# Mutating a minibinder against a bacterial hydrogenase maturation protease

The target is a bacterial hydrogenase maturation protease.

Target sequence: MTLVLGIGNRFRRDDGVGPAVADRLAALGIPAQEHSGEGAGLIEAWRGRIRVIVVDATQSGAEAGTVVRLDAVGAAPPRGLFRYSSHLFGLAEAVETARALGHLPGSLVIWGIEGADFGFGDALTPAVAEAADAVAQSIAAEITAPPS

Starting binder: SVEELMEEAFELHLEMIELLKNRDEQGPVLIRLQRRMFRRLRKAYEAGDPDIRKHIRGFMRMVRIVMKAYRER

All structures and outcomes here are computed predictions, not laboratory measurements.

## Arginine in place of His13

The binder's His13 rests against target Phe89 and hydrogen-bonds to Thr97. How does arginine fare there?

It is predicted to bind far more weakly, and the starting design remains the incumbent. No reliable pose emerges, perhaps because a long, charged side chain fits poorly beside Phe89.

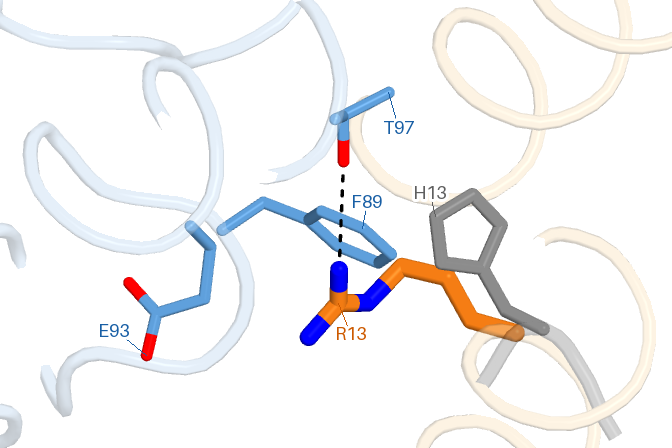
Arginine in place of His13 near target Phe89, Glu93 and Thr97, with the old side chain gray, the new one orange and target residues blue. These views use one predicted model apiece and draw its polar contacts as dashes; the text counts only contacts that most of the models share.

## Tyrosine in place of Ile17, leucine in place of Arg73

Binder Ile17 lies against target Thr97 and Ala100, while Arg73 hydrogen-bonds to the backbone of Ala100. What happens when both change?

The pair is far inferior by the score, with no dependable placement on the target. Crowding by tyrosine or the lost hydrogen bond could be responsible.

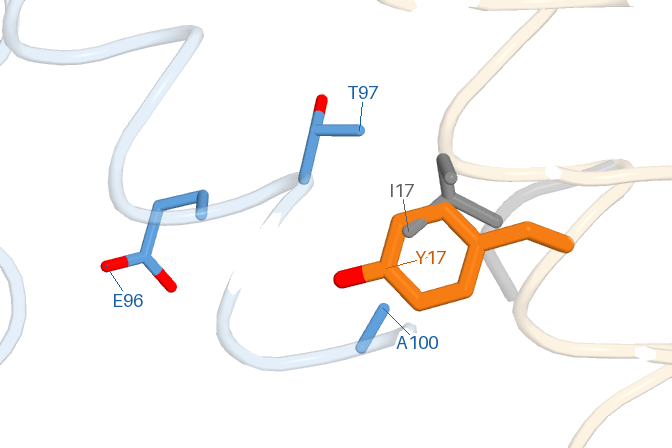
Tyrosine in place of Ile17, with target Glu96, Thr97 and Ala100.

## Histidine in place of Ile17, tryptophan in place of Arg61, leucine in place of Met62

Besides Ile17, this round alters binder Arg61, which forms salt bridges with target Glu38 and Glu44, and Met62, which covers Gly39, Ala40, Ile43, Phe89 and Thr97. What is the combined effect?

Predicted binding is much weaker, and the pose is uncertain. Tryptophan cannot make the salt bridges, but no single mutation can be blamed.

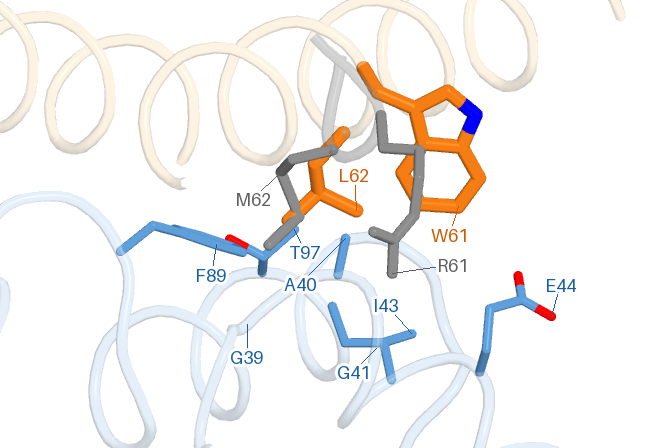
Leucine in place of Met62 and tryptophan in place of Arg61, with target residues including Ala40, Glu44 and Phe89.

## Methionine in place of Lys21, glutamine in place of Arg61, serine in place of Met62

Binder Lys21, in a loop, touches target Ala100. How does changing it alongside Arg61 and Met62 turn out?

This design is also far inferior by the score and finds no convincing pose. Losing both a positive charge at 61 and nonpolar bulk at 62 is a plausible cause.

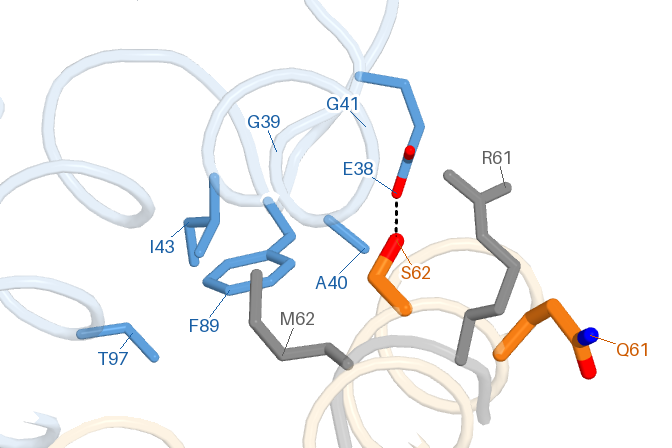
Serine in place of Met62 and glutamine in place of Arg61, with target residues including Glu38, Ile43 and Phe89.

## Aspartate in place of Gly58

Gly58, in the binder's third helix, only grazes target Glu38 and Ala40. What does an acidic side chain do here?

The design is predicted to bind more tightly and becomes the incumbent. Asp58 sits against Glu38 despite their like charges. Binder Met6 gains target Phe89 and binder Glu11 pairs with target Arg79, while His13 and Met62 leave Phe89. These rearrangements, or aspartate making a steadier helix than glycine, may outweigh the repulsion.

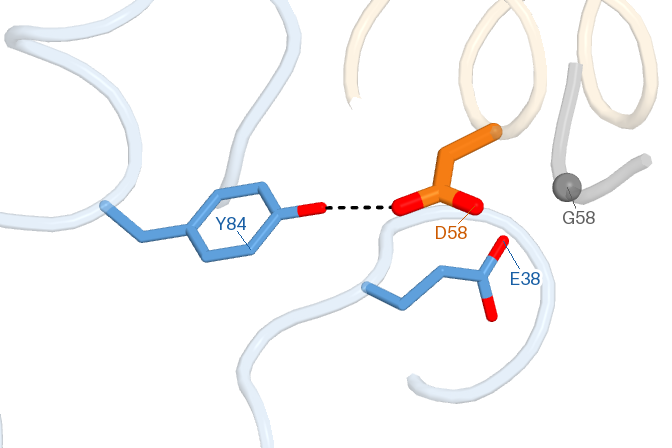
Aspartate in place of Gly58, with target Glu38 and Tyr84.

## Aspartate in place of Gln26

Gln26, in the binder's second helix, has no lasting contact with the target. Does a negative charge there matter?

Predicted binding is essentially unchanged, so the incumbent stays. Asp26 also stays clear of the target, which probably explains the indifference.

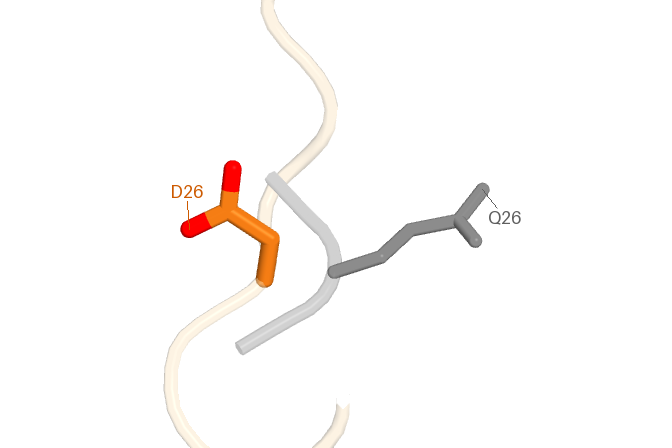
Aspartate in place of Gln26, with no target residue close enough to draw.

## Asparagine in place of Leu41

In the incumbent, Leu41 of the second helix leans on target Phe89. What follows if it becomes polar?

The mutation is inferior by the score and is dropped. Asn41 makes no stable contact, and binder Met6 also loses Phe89. Despite new contacts elsewhere, the aromatic ring seems to need nonpolar neighbours.

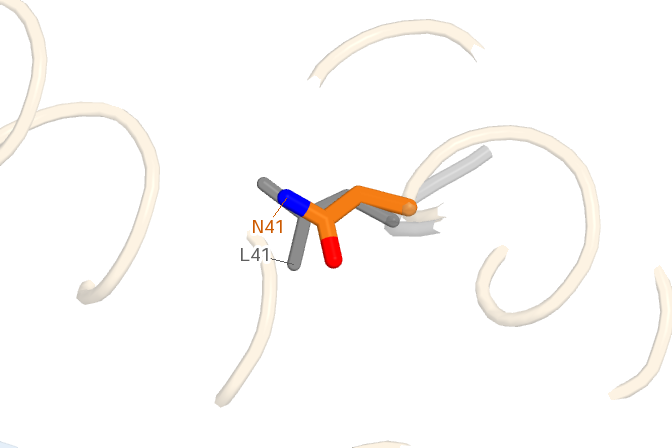
Asparagine in place of Leu41, with the old binder laid onto the new pose and no target residue close enough to draw.

## Alanine in place of Lys54

Binder Lys54 merely brushes target Tyr84. What does shortening it do?

The design is predicted to bind more weakly and is set aside. Ala54 reaches nothing, and neighbouring His55 loses Tyr84, while His13 and Met62 regain Phe89. These mixed changes do not clearly explain the decline.

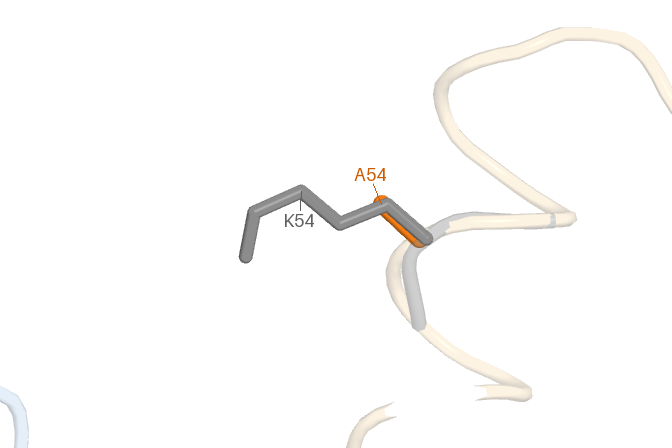
Alanine in place of Lys54, with the old binder laid onto the new pose and no target residue close enough to draw.

## Valine in place of His55

Binder His55 sits against target Tyr84 and His87. How does valine compare?

The two are about level by the score, and the incumbent stands. The binder shifts, leaving Val55 just grazing target Leu88. Binder Ala9 and His13 gain contacts as Met6, Glu11 and Phe59 lose some, so the exchanges may cancel.

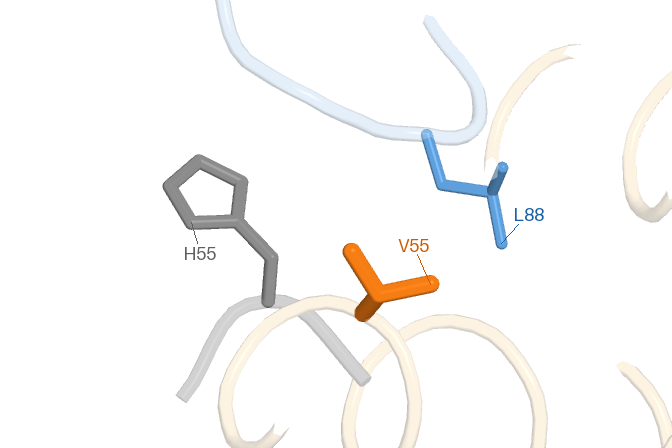
Valine in place of His55 near target Leu88, with the old binder laid onto the new pose.

## Phenylalanine in place of Arg61

The incumbent's Arg61 lies along target Glu38 and forms a salt bridge with it. What does an aromatic ring do instead?

Predicted binding is far weaker, with no trustworthy pose. This mutation isolates position 61 and, in keeping with the tryptophan and glutamine designs, suggests that this acidic patch needs a positive partner.

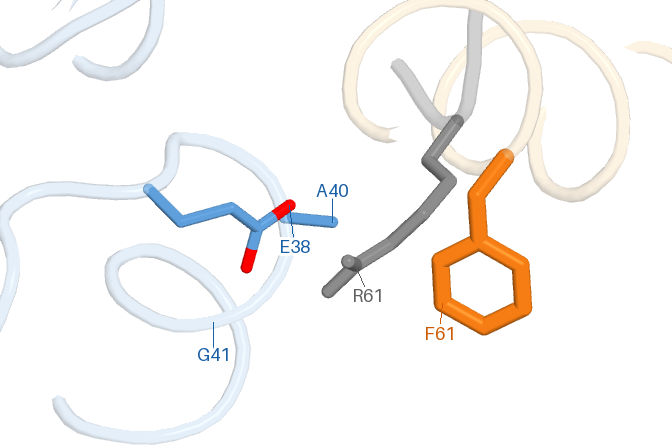
Phenylalanine in place of Arg61, with target Glu38, Ala40 and Gly41.

## Leucine in place of His13

Binder His13 still hydrogen-bonds to target Thr97. How does a side chain without polar groups perform?

It is far superior by the score, giving a new incumbent. Leu13 itself has no persistent target contact, but binder Phe10 gains target Glu96, His55 gains Leu88 and Met62 regains Thr97, while some other contacts go. The benefit is probably indirect: leucine may steady the helix or let its neighbours settle, as charged arginine apparently cannot.

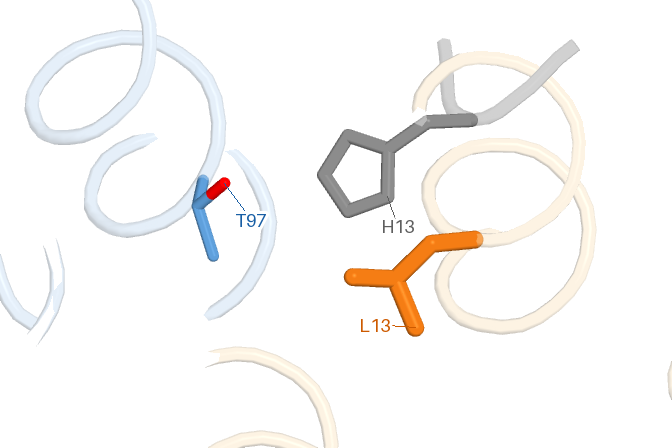
Leucine in place of His13, with target Thr97.

## Valine in place of Phe10, glutamate in place of Leu14, tyrosine in place of Lys54

Binder Phe10 spans target Arg79, Phe89, Glu93 and Glu96, and Leu14 skims Arg79, Glu96 and Thr97. Lys54 now hydrogen-bonds to His87 and the Ser86 backbone. Where do three replacements lead?

The design is predicted to bind much more weakly and is discarded. Val10 keeps only Phe89, Glu14 holds nothing, and Tyr54 just reaches target Ser36. Lost packing and lost hydrogen bonds could both contribute.

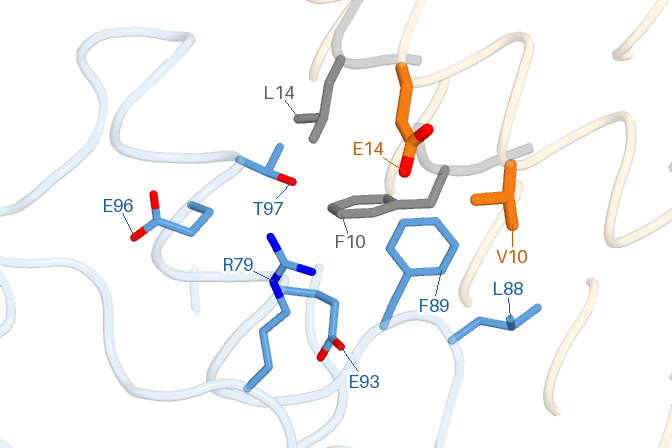
Valine in place of Phe10 and glutamate in place of Leu14, with target residues including Arg79, Phe89 and Glu96.

## Arginine in place of Lys43, leucine in place of Met62, isoleucine in place of Met67

Of these binder residues, only Met62 regularly touches the target, at Gly39, Ala40, Ile43 and Thr97. How does the trio fare?

It is superior by the score, and all three mutations enter the incumbent. Leu62 nestles against Ala40 and Phe89, while Arg43 and Ile67 remain off the interface. Leucine may fit this nonpolar patch well, but its share of the gain is unknown, and it also appeared in a much weaker design lacking Arg61.

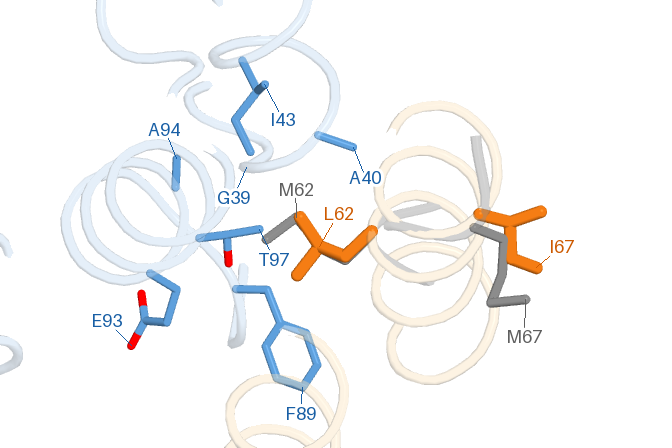
Leucine in place of Met62 and isoleucine in place of Met67, with target residues including Ala40, Ile43 and Phe89.

## Arginine in place of Lys54, glycine in place of Asp58

Binder Lys54 hydrogen-bonds to target Ser86 and His87, and Asp58 presses against the like-charged Glu38. What comes of changing both?

The pair is far inferior by the score and is not kept. Arg54 retains only the Ser86 backbone bond, and Gly58 hardly reaches Glu38. This agrees with the earlier preference for aspartate, though the lost His87 bond may matter too.

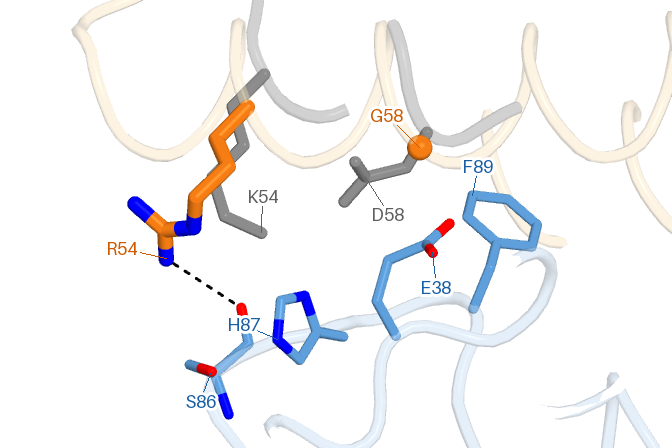
Glycine in place of Asp58 and arginine in place of Lys54, with target Glu38, Ser86, His87 and Phe89.

## Isoleucine in place of Val29

Binder Val29 makes no regular target contact. Does one extra carbon register?

Predicted binding is weaker, so valine stays. Ile29 is also off the interface. Binder Asp58 loses its packing against target Glu38 while Leu14 and Ile65 gain contacts, leaving the cause unclear.

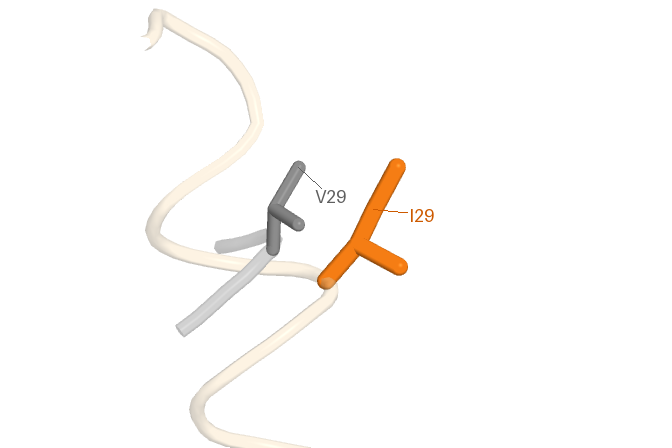
Isoleucine in place of Val29, with no target residue close enough to draw.

## Glutamate in place of Lys21, glycine in place of Asn22

In the binder's loop, Lys21 touches target Ala100 and hydrogen-bonds to its backbone, while Asn22 has no lasting contact. What does altering both bring?

The design is predicted to bind more tightly and takes over as incumbent. Neither new residue holds the target, but the pose shifts. Binder Leu30 meets target Ala100 and Leu101, and Leu33 meets Glu96, while Met6 and Phe10 lose contacts. The altered loop may let the second helix engage in place of the first.

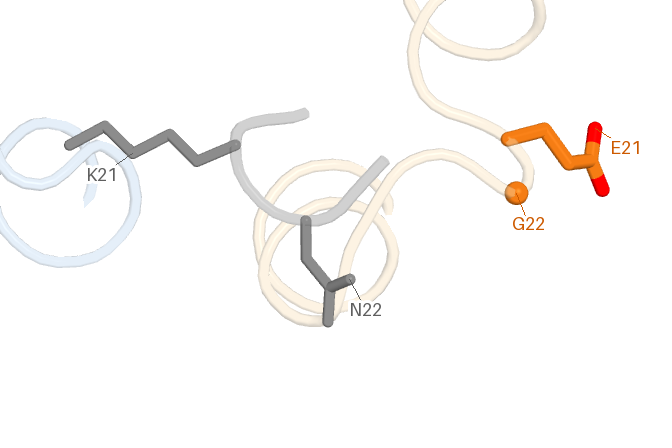
Glutamate in place of Lys21 and glycine in place of Asn22, with the old binder laid onto the new pose and no target residue close enough to draw.

## The resulting design and what the target favors

That incumbent is the best overall, far superior to the start by the score and with a confidently modelled interface. It carries Leu13, Glu21, Gly22, Arg43, Asp58, Leu62 and Ile67.

Final binder: SVEELMEEAFELLLEMIELLEGRDEQGPVLIRLQRRMFRRLRRAYEAGDPDIRKHIRDFMRLVRIVIKAYRER

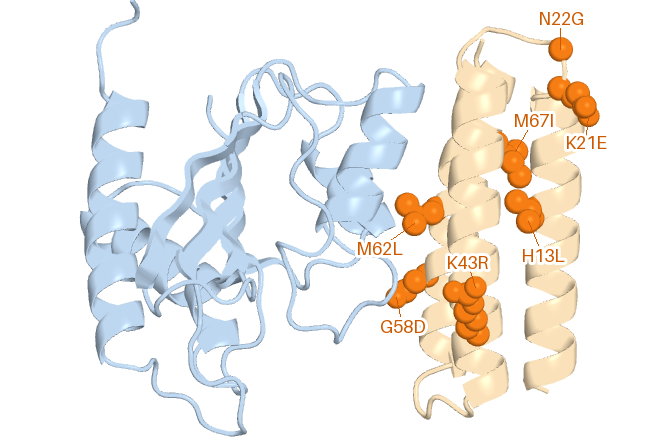
The whole final complex, with the target pale blue, the binder pale orange and side chains that differ from the start as orange spheres.

The predictions favor nonpolar side chains from the binder's second and third helices. Met37, Leu41, Phe59 and Leu62 surround target Phe89, Leu62 and Ile65 cover Ala40, and Leu30, Val66, Ala69 and Tyr70 gather at Leu101.

The target's acidic residues take positive partners: binder Arg61 for Glu38 and Glu44, Arg40 for Glu93, and Arg36 for Glu96. Lys54 adds a hydrogen bond to target His87. Many of these contacts are never tested individually.

The predictions also favor leucine at binder position 13 and, despite the nearby like charge, aspartate at 58. They argue against removing the charge at 61, making 41 polar, shortening 54, and putting arginine at 13 or isoleucine at 29.